Client: The target is a WGR domain-containing protein from Epsilonproteobacteria.

Target sequence: MQFHQRMQRATKENNIRYYEIEISKNLFGDYFIERTYGSIKYKSFTGKRVNYFSSKDEALLFFEKIVKLKEKRGYKIHLD

Starting antibody Fv: VH: EVQLVQSGAEVKKPGSSVKVSCKASGYPFKSDEMHWVRQAPGQSLEWIGYIDPGELEADYNQKFKNRATLTVDNPTNTAYMELSSLRSEDTAFYYCVNDDGFIYYWGQGTLVTVSS VL: DIQLTQSPSTLSASVGDRVTITCRASESIKESIINYLTWFQQKPGKAPKLLMYAASNLQSGVPSRFSGSGSGTEFTLTISSLQPDDFATYYCQQDLKDPISFGQGTKVEVK

Here is the predicted structure of the unmutated complex.
């Protein structure tokens, strides 16, 4: 099962936008998703979002939904 | 905590344009897509399109592609939907909708009435 | 484009009744582990309210008398024991493919 995914999309200005999504577990046992996004041409991200879940299964549904949404917008999975 | 507050009701004549605003709070505005959906009185919901405030990109249901324009003003966390060449069939409640994955937060709706 | 068809269009029921609403998609709206089907409740003069996501996942704060089932092209929303607050119009929605589409609605009204 994938707990982390980096996705990228090229724009016409010779810029690459990234979207990273990760499932983590905090010290209290909650599952949460962090999403960070921006352009590779800057050192810091444009934005970040965090969502919390009471179960791993709920987090996985959300993770897959966001990946699908970004694929619909032209993002592609970035492989190392 | 997510709150979407829309501009007030509008009465318009056929052939004119309307611009509905949607001010967002309670989440990072540039993080999520803003969708627009309308509902004619007594009818079902109809998707107009989306805008991504972070990328400043929008796309539309083909039905509206030549008449609808979605924009944002990032400094004020405000999204706009403009519909041109209005007809009586455009009489509807217009909603902005925040898409947070599976969870949708709706504005209160804006009634646009198109009549002669 | 994916069309969603709900049945029935109108349903007369009494408090305590078991209510079943169906939604059929013109093509499968399942991909991987997700059925891209959402249920909303709408009362007159109000914006739609989210009930269920991913076909069967109950939204926080929604009573457990609501349940969802189905996969692929056929989906069901069930209210196990209708309450006065449940008289409303219900919509299914898919977001697997753009354009996002909605069913035509099912009005649940007092018998």

Consultant: Every structure and outcome here is a computational prediction about the interface, not a measurement.

Client: Numbering sequentially along each chain, with VH or VL marking the binder's residues, what does VH Y27V + VL D95S + VL L96Y do?

Consultant: It is predicted to destabilize the complex greatly relative to the start. VL S95, in CDR-L3, keeps a backbone hydrogen bond to target K72 but loses the salt bridge to K65. VL Y96 rests against K68, and VH V27 gives up a marginal contact with R49. The missing charge pair is a plausible cause, though it isn't isolated.

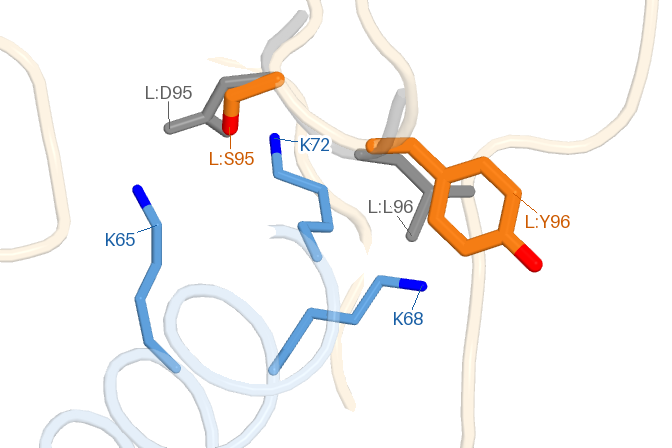
VL D95S + VL L96Y near target K65, K68 and K72, with old side chains gray, new ones orange and target residues blue. Here and below, any dashes link polar atoms that lie close in one sampled model; the description keeps to bonds found in a majority of the models.

Client: What about VH F102I + VL S32I + VL D98Q?

Consultant: Computed binding drops sharply, so the starting design stays. No reliable binding arrangement emerges, leaving the new contacts unknown. Originally, VH F102 lies against target helix residues L61, F62 and K65, VL S32 hydrogen-bonds to E64, and VL D98 pairs with K72 and R73. Disturbing any of these could matter.

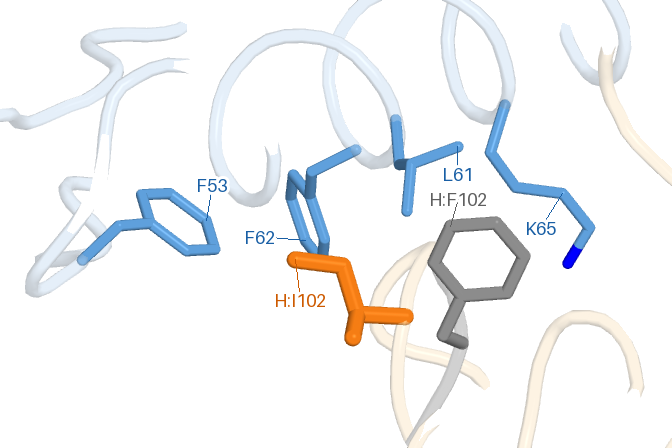
VH F102I, overlaid on the earlier design's pose, with target F53, L61, F62 and K65.

Client: And VH S31I + VL K97D?

Consultant: This variant comes out ahead in the prediction and becomes the best design so far. In CDR-H1, VH S31 hydrogen-bonds to target Y37 and R49, whereas isoleucine spreads across Y19, R35, T36, Y37, K48 and R49. Aromatic rings and the long stems of basic residues probably suit a branched hydrocarbon. VL D97 only grazes K72, but reversing its charge may also help.

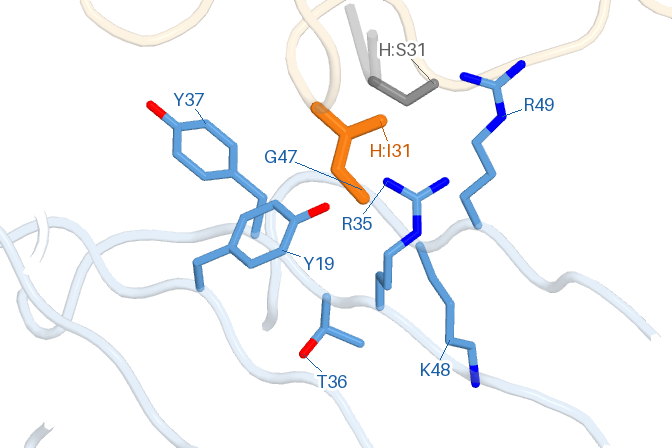
VH S31I among target residues including Y19, R35, Y37 and R49.

Client: Building on that, how does VH E33W + VH Y104E + VL I34W fare?

Consultant: It is expected to reduce affinity severely, and the binder cannot be placed with confidence. VH E33W removes the acid that pairs with target R73, while VL I34W puts a bulky ring where isoleucine fits against L61, E64 and K65. VH Y104 only brushes K65 beforehand. Lost charge and crowding are possible explanations.

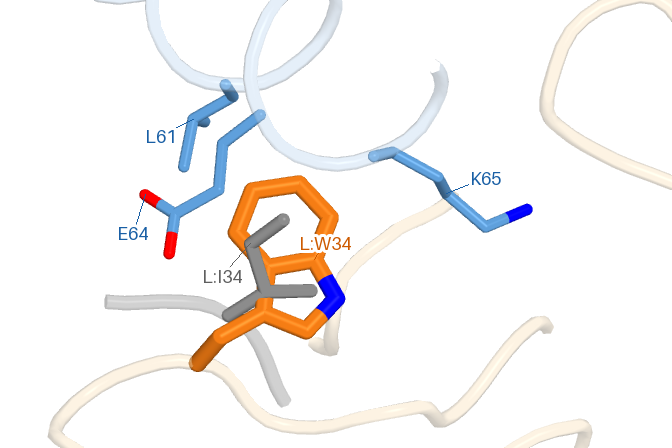
VL I34W, superimposed on the earlier design's pose, with target L61, E64 and K65.

Client: What happens with VH G101L + VL Y53H?

Consultant: The pair is predicted to impair binding badly. VH L101, in CDR-H3, keeps the backbone bond to target K65 and adds packing against R35, F62, I66 and L69. VL H53 loses only a faint touch on E58, and two CDR-H1 contacts disappear. These contacts don't readily explain so large a setback; perhaps the loop needs glycine's flexibility.

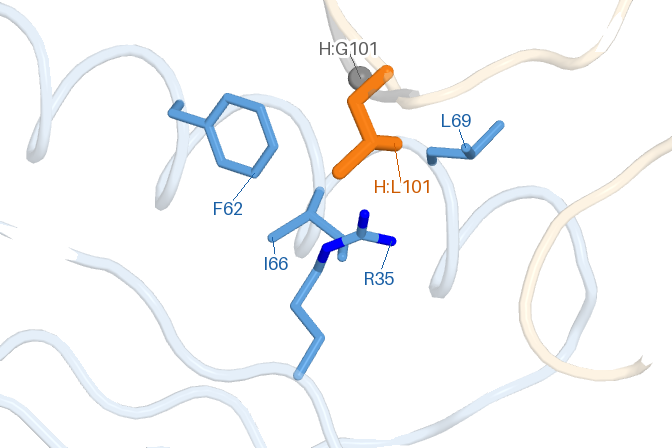
VH G101L with target R35, F62, I66 and L69.

Client: How about VH E33P + VL S32P + VL L96R?

Consultant: It falls far behind in the prediction. VH P33 loses the salt bridge to target R73, and VL P32 loses the hydrogen bond to E64, while VL R96 retains the backbone bond to K72. VH D100 also loses its bridges to R35 and R49, suggesting that the prolines may disturb the fit beyond their own sites.

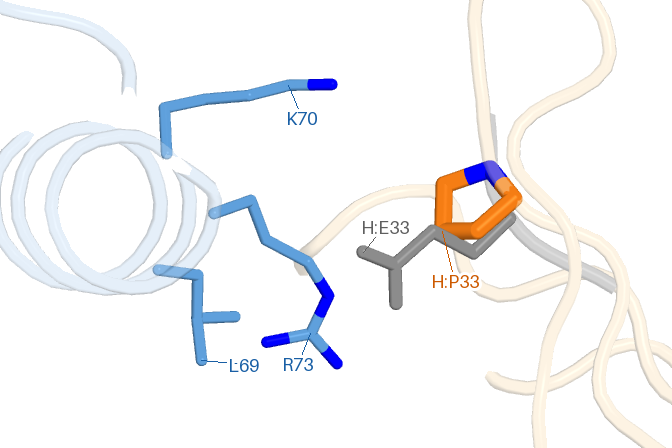
VH E33P beside target L69, K70 and R73.

Client: What comes of VH I31L + VH E55I + VL I34L?

Consultant: Computed binding is essentially unchanged, and these replacements aren't kept. Both leucines cover much the same surface as the isoleucines. VH I55 trades side-chain hydrogen bonds to target Y37 and Y75 for packing on R9 and T11 and a backbone bond to Y37. The sites seem tolerant, although opposing effects could cancel.

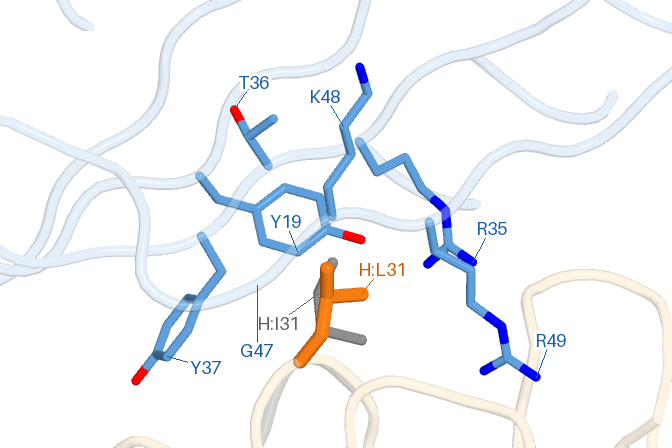
VH I31L against target residues including Y19, R35, Y37 and R49.

Client: And VH D32Q + VH E57V + VL L96Y?

Consultant: That is predicted to destabilize the complex. VH Q32 still touches target R49 but lacks aspartate's salt bridges to R35 and R49, and VH V57 loses the bridge to R9. VL Y96 exchanges a backbone bond to K72 for packing on K68. Neutralizing two acids probably suits these arginine-rich strands poorly.

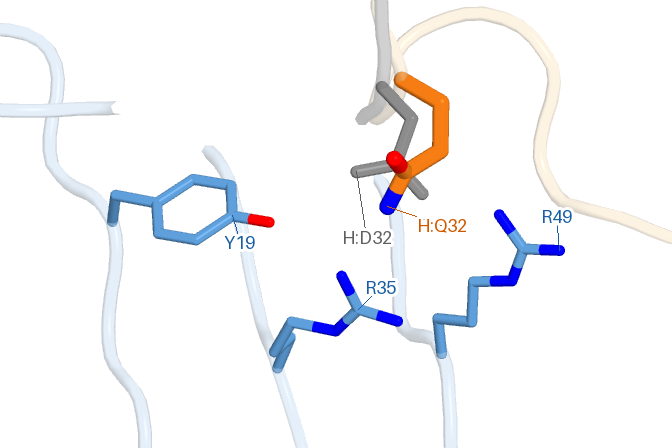
VH D32Q with target Y19, R35 and R49.

Client: What does VL D95R + VL L96H + VL D97N do?

Consultant: Computed binding goes down steeply. VL R95 reaches target L69, but gives up the links to K65 and K72 and brings a positive charge close to R73. The other two positions keep their contacts with K72. Repulsion from this basic helix is a likely contributor.

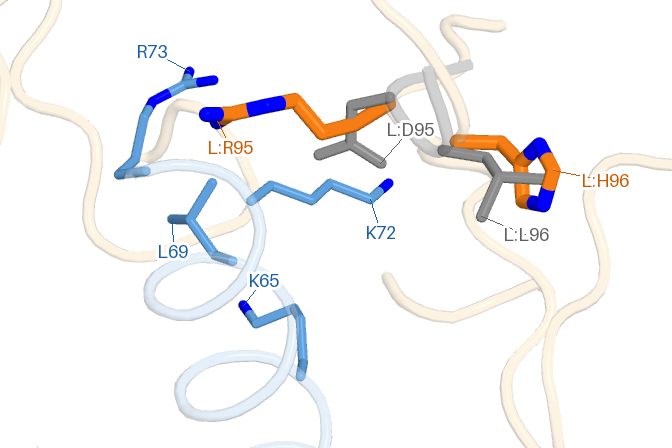
VL D95R + VL L96H facing target K65, L69, K72 and R73.

Client: How does VH K30T + VH N98W + VL N57W compare?

Consultant: It is expected to enhance affinity, and all three replacements carry forward. In CDR-L2, VL W57 lies across target D57, E58 and L61, a surface asparagine hardly reaches. VH T30 adds a hydrogen bond to Y37, and VH W98 replaces a hydrogen bond to R49 with packing. The broad rings plausibly bury more surface, but no single replacement can take the credit.

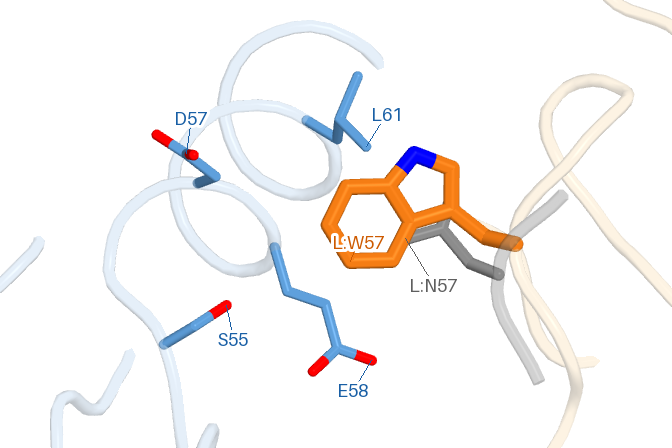
VL N57W beside target S55, D57, E58 and L61.

Client: From there, what about VH Y50E + VL Y53K + VL D95E?

Consultant: The variant trails the best design so far by a wide margin in the prediction, with no dependable model of its contacts. Beforehand, VH Y50 leans on target R73, framework residue VL Y53 hydrogen-bonds to E58, and VL D95 pairs with K65. The new charges look complementary, so shape and reach may matter as much as sign.

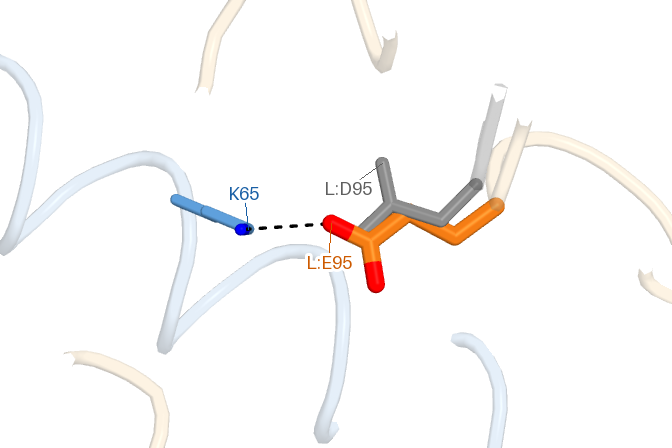
VL D95E with target K65.

Client: And VH W98Y + VL Y36R + VL W57M?

Consultant: Those are predicted to impair binding greatly. VH Y98 scarcely reaches target R49, VL M57 loses tryptophan's contact with D57, and VL R36 keeps K65 but loses K68. The salt bridge from VL E31 to K68 also goes. Reduced packing and an arginine beside the target's lysines could both contribute.

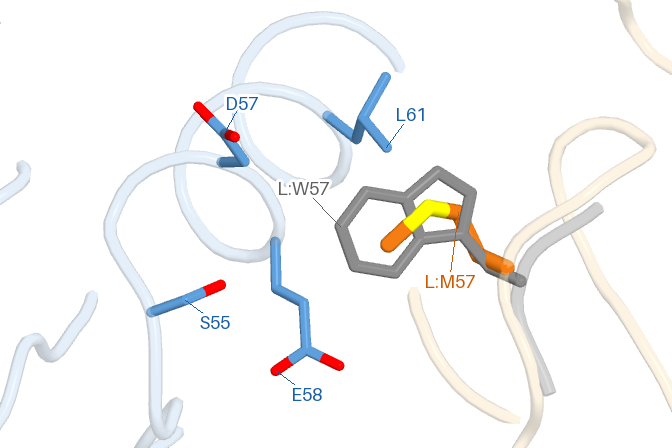
VL W57M near target S55, D57, E58 and L61.

Client: What is the effect of VH F102D + VL E31W?

Consultant: Computed binding goes down. Of phenylalanine's contacts with target L61, F62 and K65, VH D102 retains only F62, and its charge sits near the acidic E58. VL W31 still lies against K68 but cannot form a salt bridge. Each site appears to lose the chemistry that matches its surroundings.

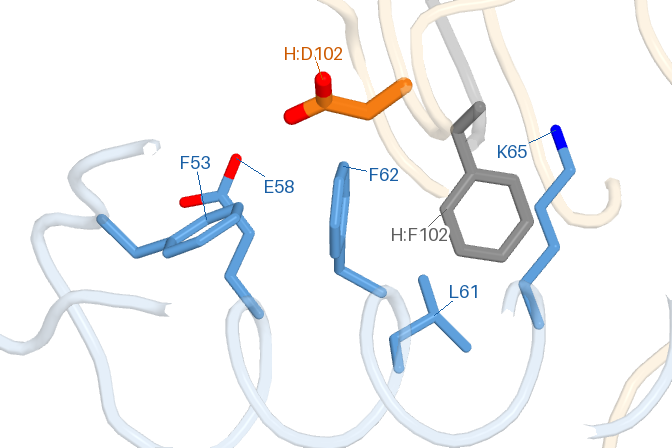
VH F102D among target F53, E58, L61, F62 and K65.

Client: How about VH E33D + VH D52S + VH G54E?

Consultant: This combination is predicted to stabilize the complex, making it the best design so far. In CDR-H2, VH E54 gains packing and a salt bridge with target R17, although VH E55 loses its bridges to R9 and R17. VH D33 preserves the R73 pairing, and VH S52 replaces an acid with no steady partner. The benefit may come from better-placed negative charge.

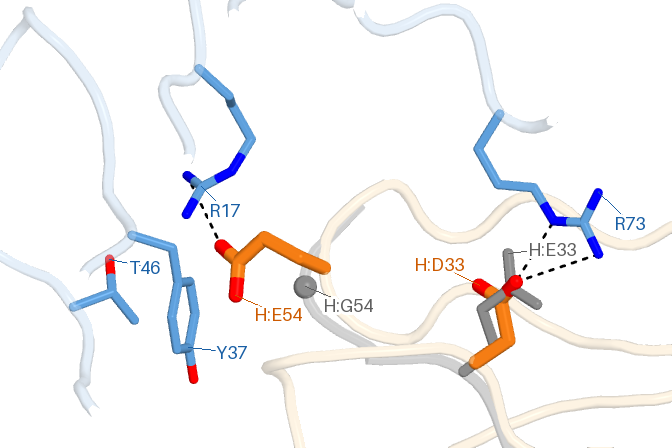
VH E33D + VH G54E with target R17, Y37, T46 and R73.

Client: On that background, what does VH D32W + VL L96E give?

Consultant: A large reduction in affinity is expected. VH W32 contacts target R35 and L69, but sacrifices salt bridges to R35 and K70 and a hydrogen bond to Y19. Nearby, VH T30 lets go of Y37. VL E96 gains a bridge to K68, apparently too little to offset the disrupted CDR-H1 network.

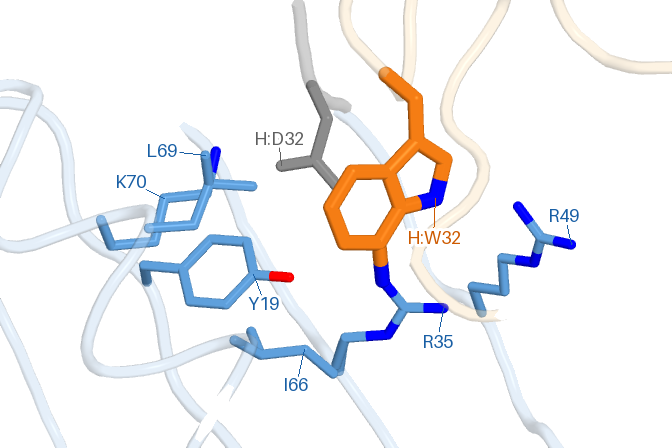
VH D32W amid target residues including Y19, R35, L69 and K70.

Client: And VH F102D + VL I34T + VL W57K?

Consultant: It comes out behind in the prediction. VH D102 again touches only target F62, and VH I103 loses its own contact there. VL K57 covers E58 and L61 without forming a salt bridge, while VL T34 gains a hydrogen bond to E64 but leaves K65. Losing two aromatic faces along this helix probably outweighs the new bond.

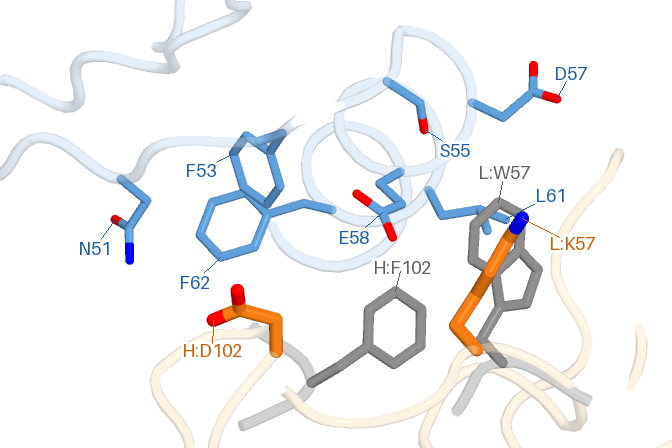
VL W57K + VH F102D near target residues including D57, E58, L61 and F62.

Client: What happens with VH I31S + VH D33E + VL W57N?

Consultant: Restoring these starting residues is predicted to impair binding. VH S31 regains its hydrogen bond to target R49 but loses packing on Y19 and R35, and VL N57 merely skims L61. VH E33 still pairs with R73, which points toward lost packing as the likelier cause.

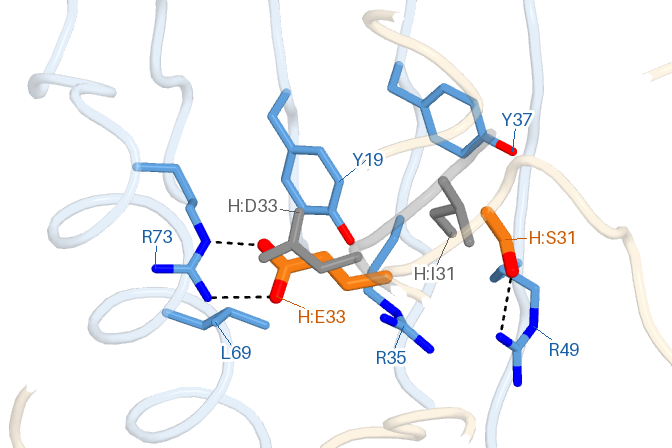
VH I31S + VH D33E with target residues including Y19, R35, R49 and R73.

Client: How does VH I31F + VH D33Y + VL S32E do?

Consultant: Computed binding falls a long way. VH F31 keeps isoleucine's packing partners but loses backbone bonds to target Y37 and K70. VH Y33 hydrogen-bonds to K70 at the cost of the R73 salt bridge. VL E32 loses serine's bond to E64, perhaps because two acids repel, and VH D100 loses its bridge to R35.

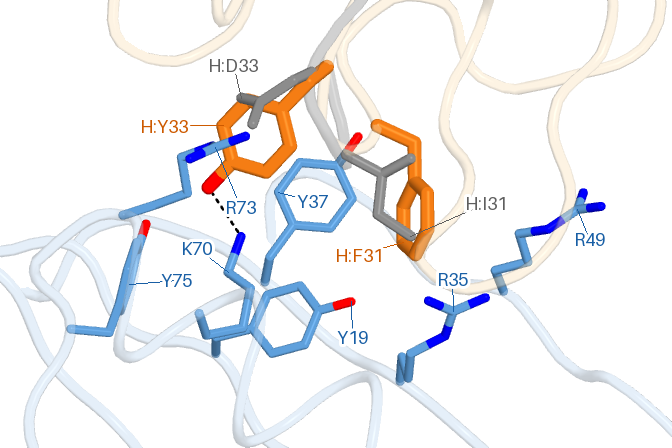
VH I31F + VH D33Y beside target residues including Y19, Y37, K70 and R73.

Client: Which design is best overall?

Consultant: The one carrying VH K30T + VH S31I + VH E33D + VH D52S + VH G54E + VH N98W + VL N57W + VL K97D. It is predicted to bind far better than the start, with a confidently modelled interface.

Its sequence: VH: EVQLVQSGAEVKKPGSSVKVSCKASGYPFTIDDMHWVRQAPGQSLEWIGYISPEELEADYNQKFKNRATLTVDNPTNTAYMELSSLRSEDTAFYYCVWDDGFIYYWGQGTLVTVSS VL: DIQLTQSPSTLSASVGDRVTITCRASESIKESIINYLTWFQQKPGKAPKLLMYAASWLQSGVPSRFSGSGSGTEFTLTISSLQPDDFATYYCQQDLDDPISFGQGTKVEVK

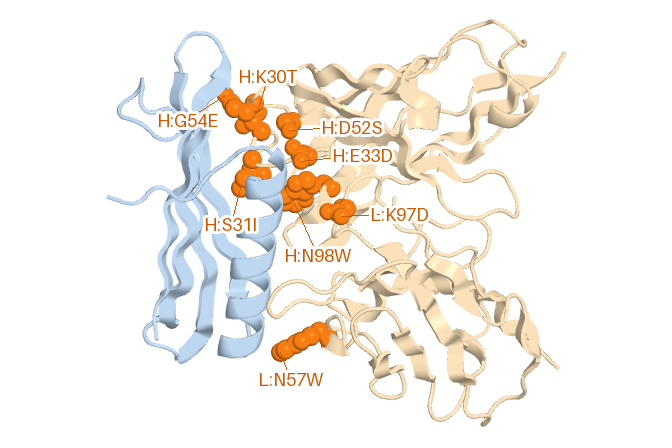
The whole final complex, with the target pale blue, the binder pale orange and side chains that differ from the start as orange spheres.

Client: So what does this target want from a binder?

Consultant: The predictions favor well-placed acids facing its many basic residues. VH D32 pairs with target R35 and K70, VH D33 with R73, VH E54 with R17, VH E57 with R9, and VH D100 with R35 and R49. Along the helix, VL E31 meets K68, VL D95 meets K65, and VL D98 meets K72 and R73.

They also favor broad nonpolar contact: isoleucine, or perhaps leucine, at VH 31 against target Y19 and Y37, VH W98 against R49, and the rings of VH F102 and VL W57 around L61. Small hydroxyl side chains at VH 30 and VL 32 supply hydrogen bonds to Y37 and E64.

They disfavor removing the acids at VH 32, VH 33 or VL 95, adding arginine beside the basic helix, putting aspartate at VH 102, and adding bulk at VH 101 or VL 34. Because every variant combines replacements, each of these single-position preferences remains an inference.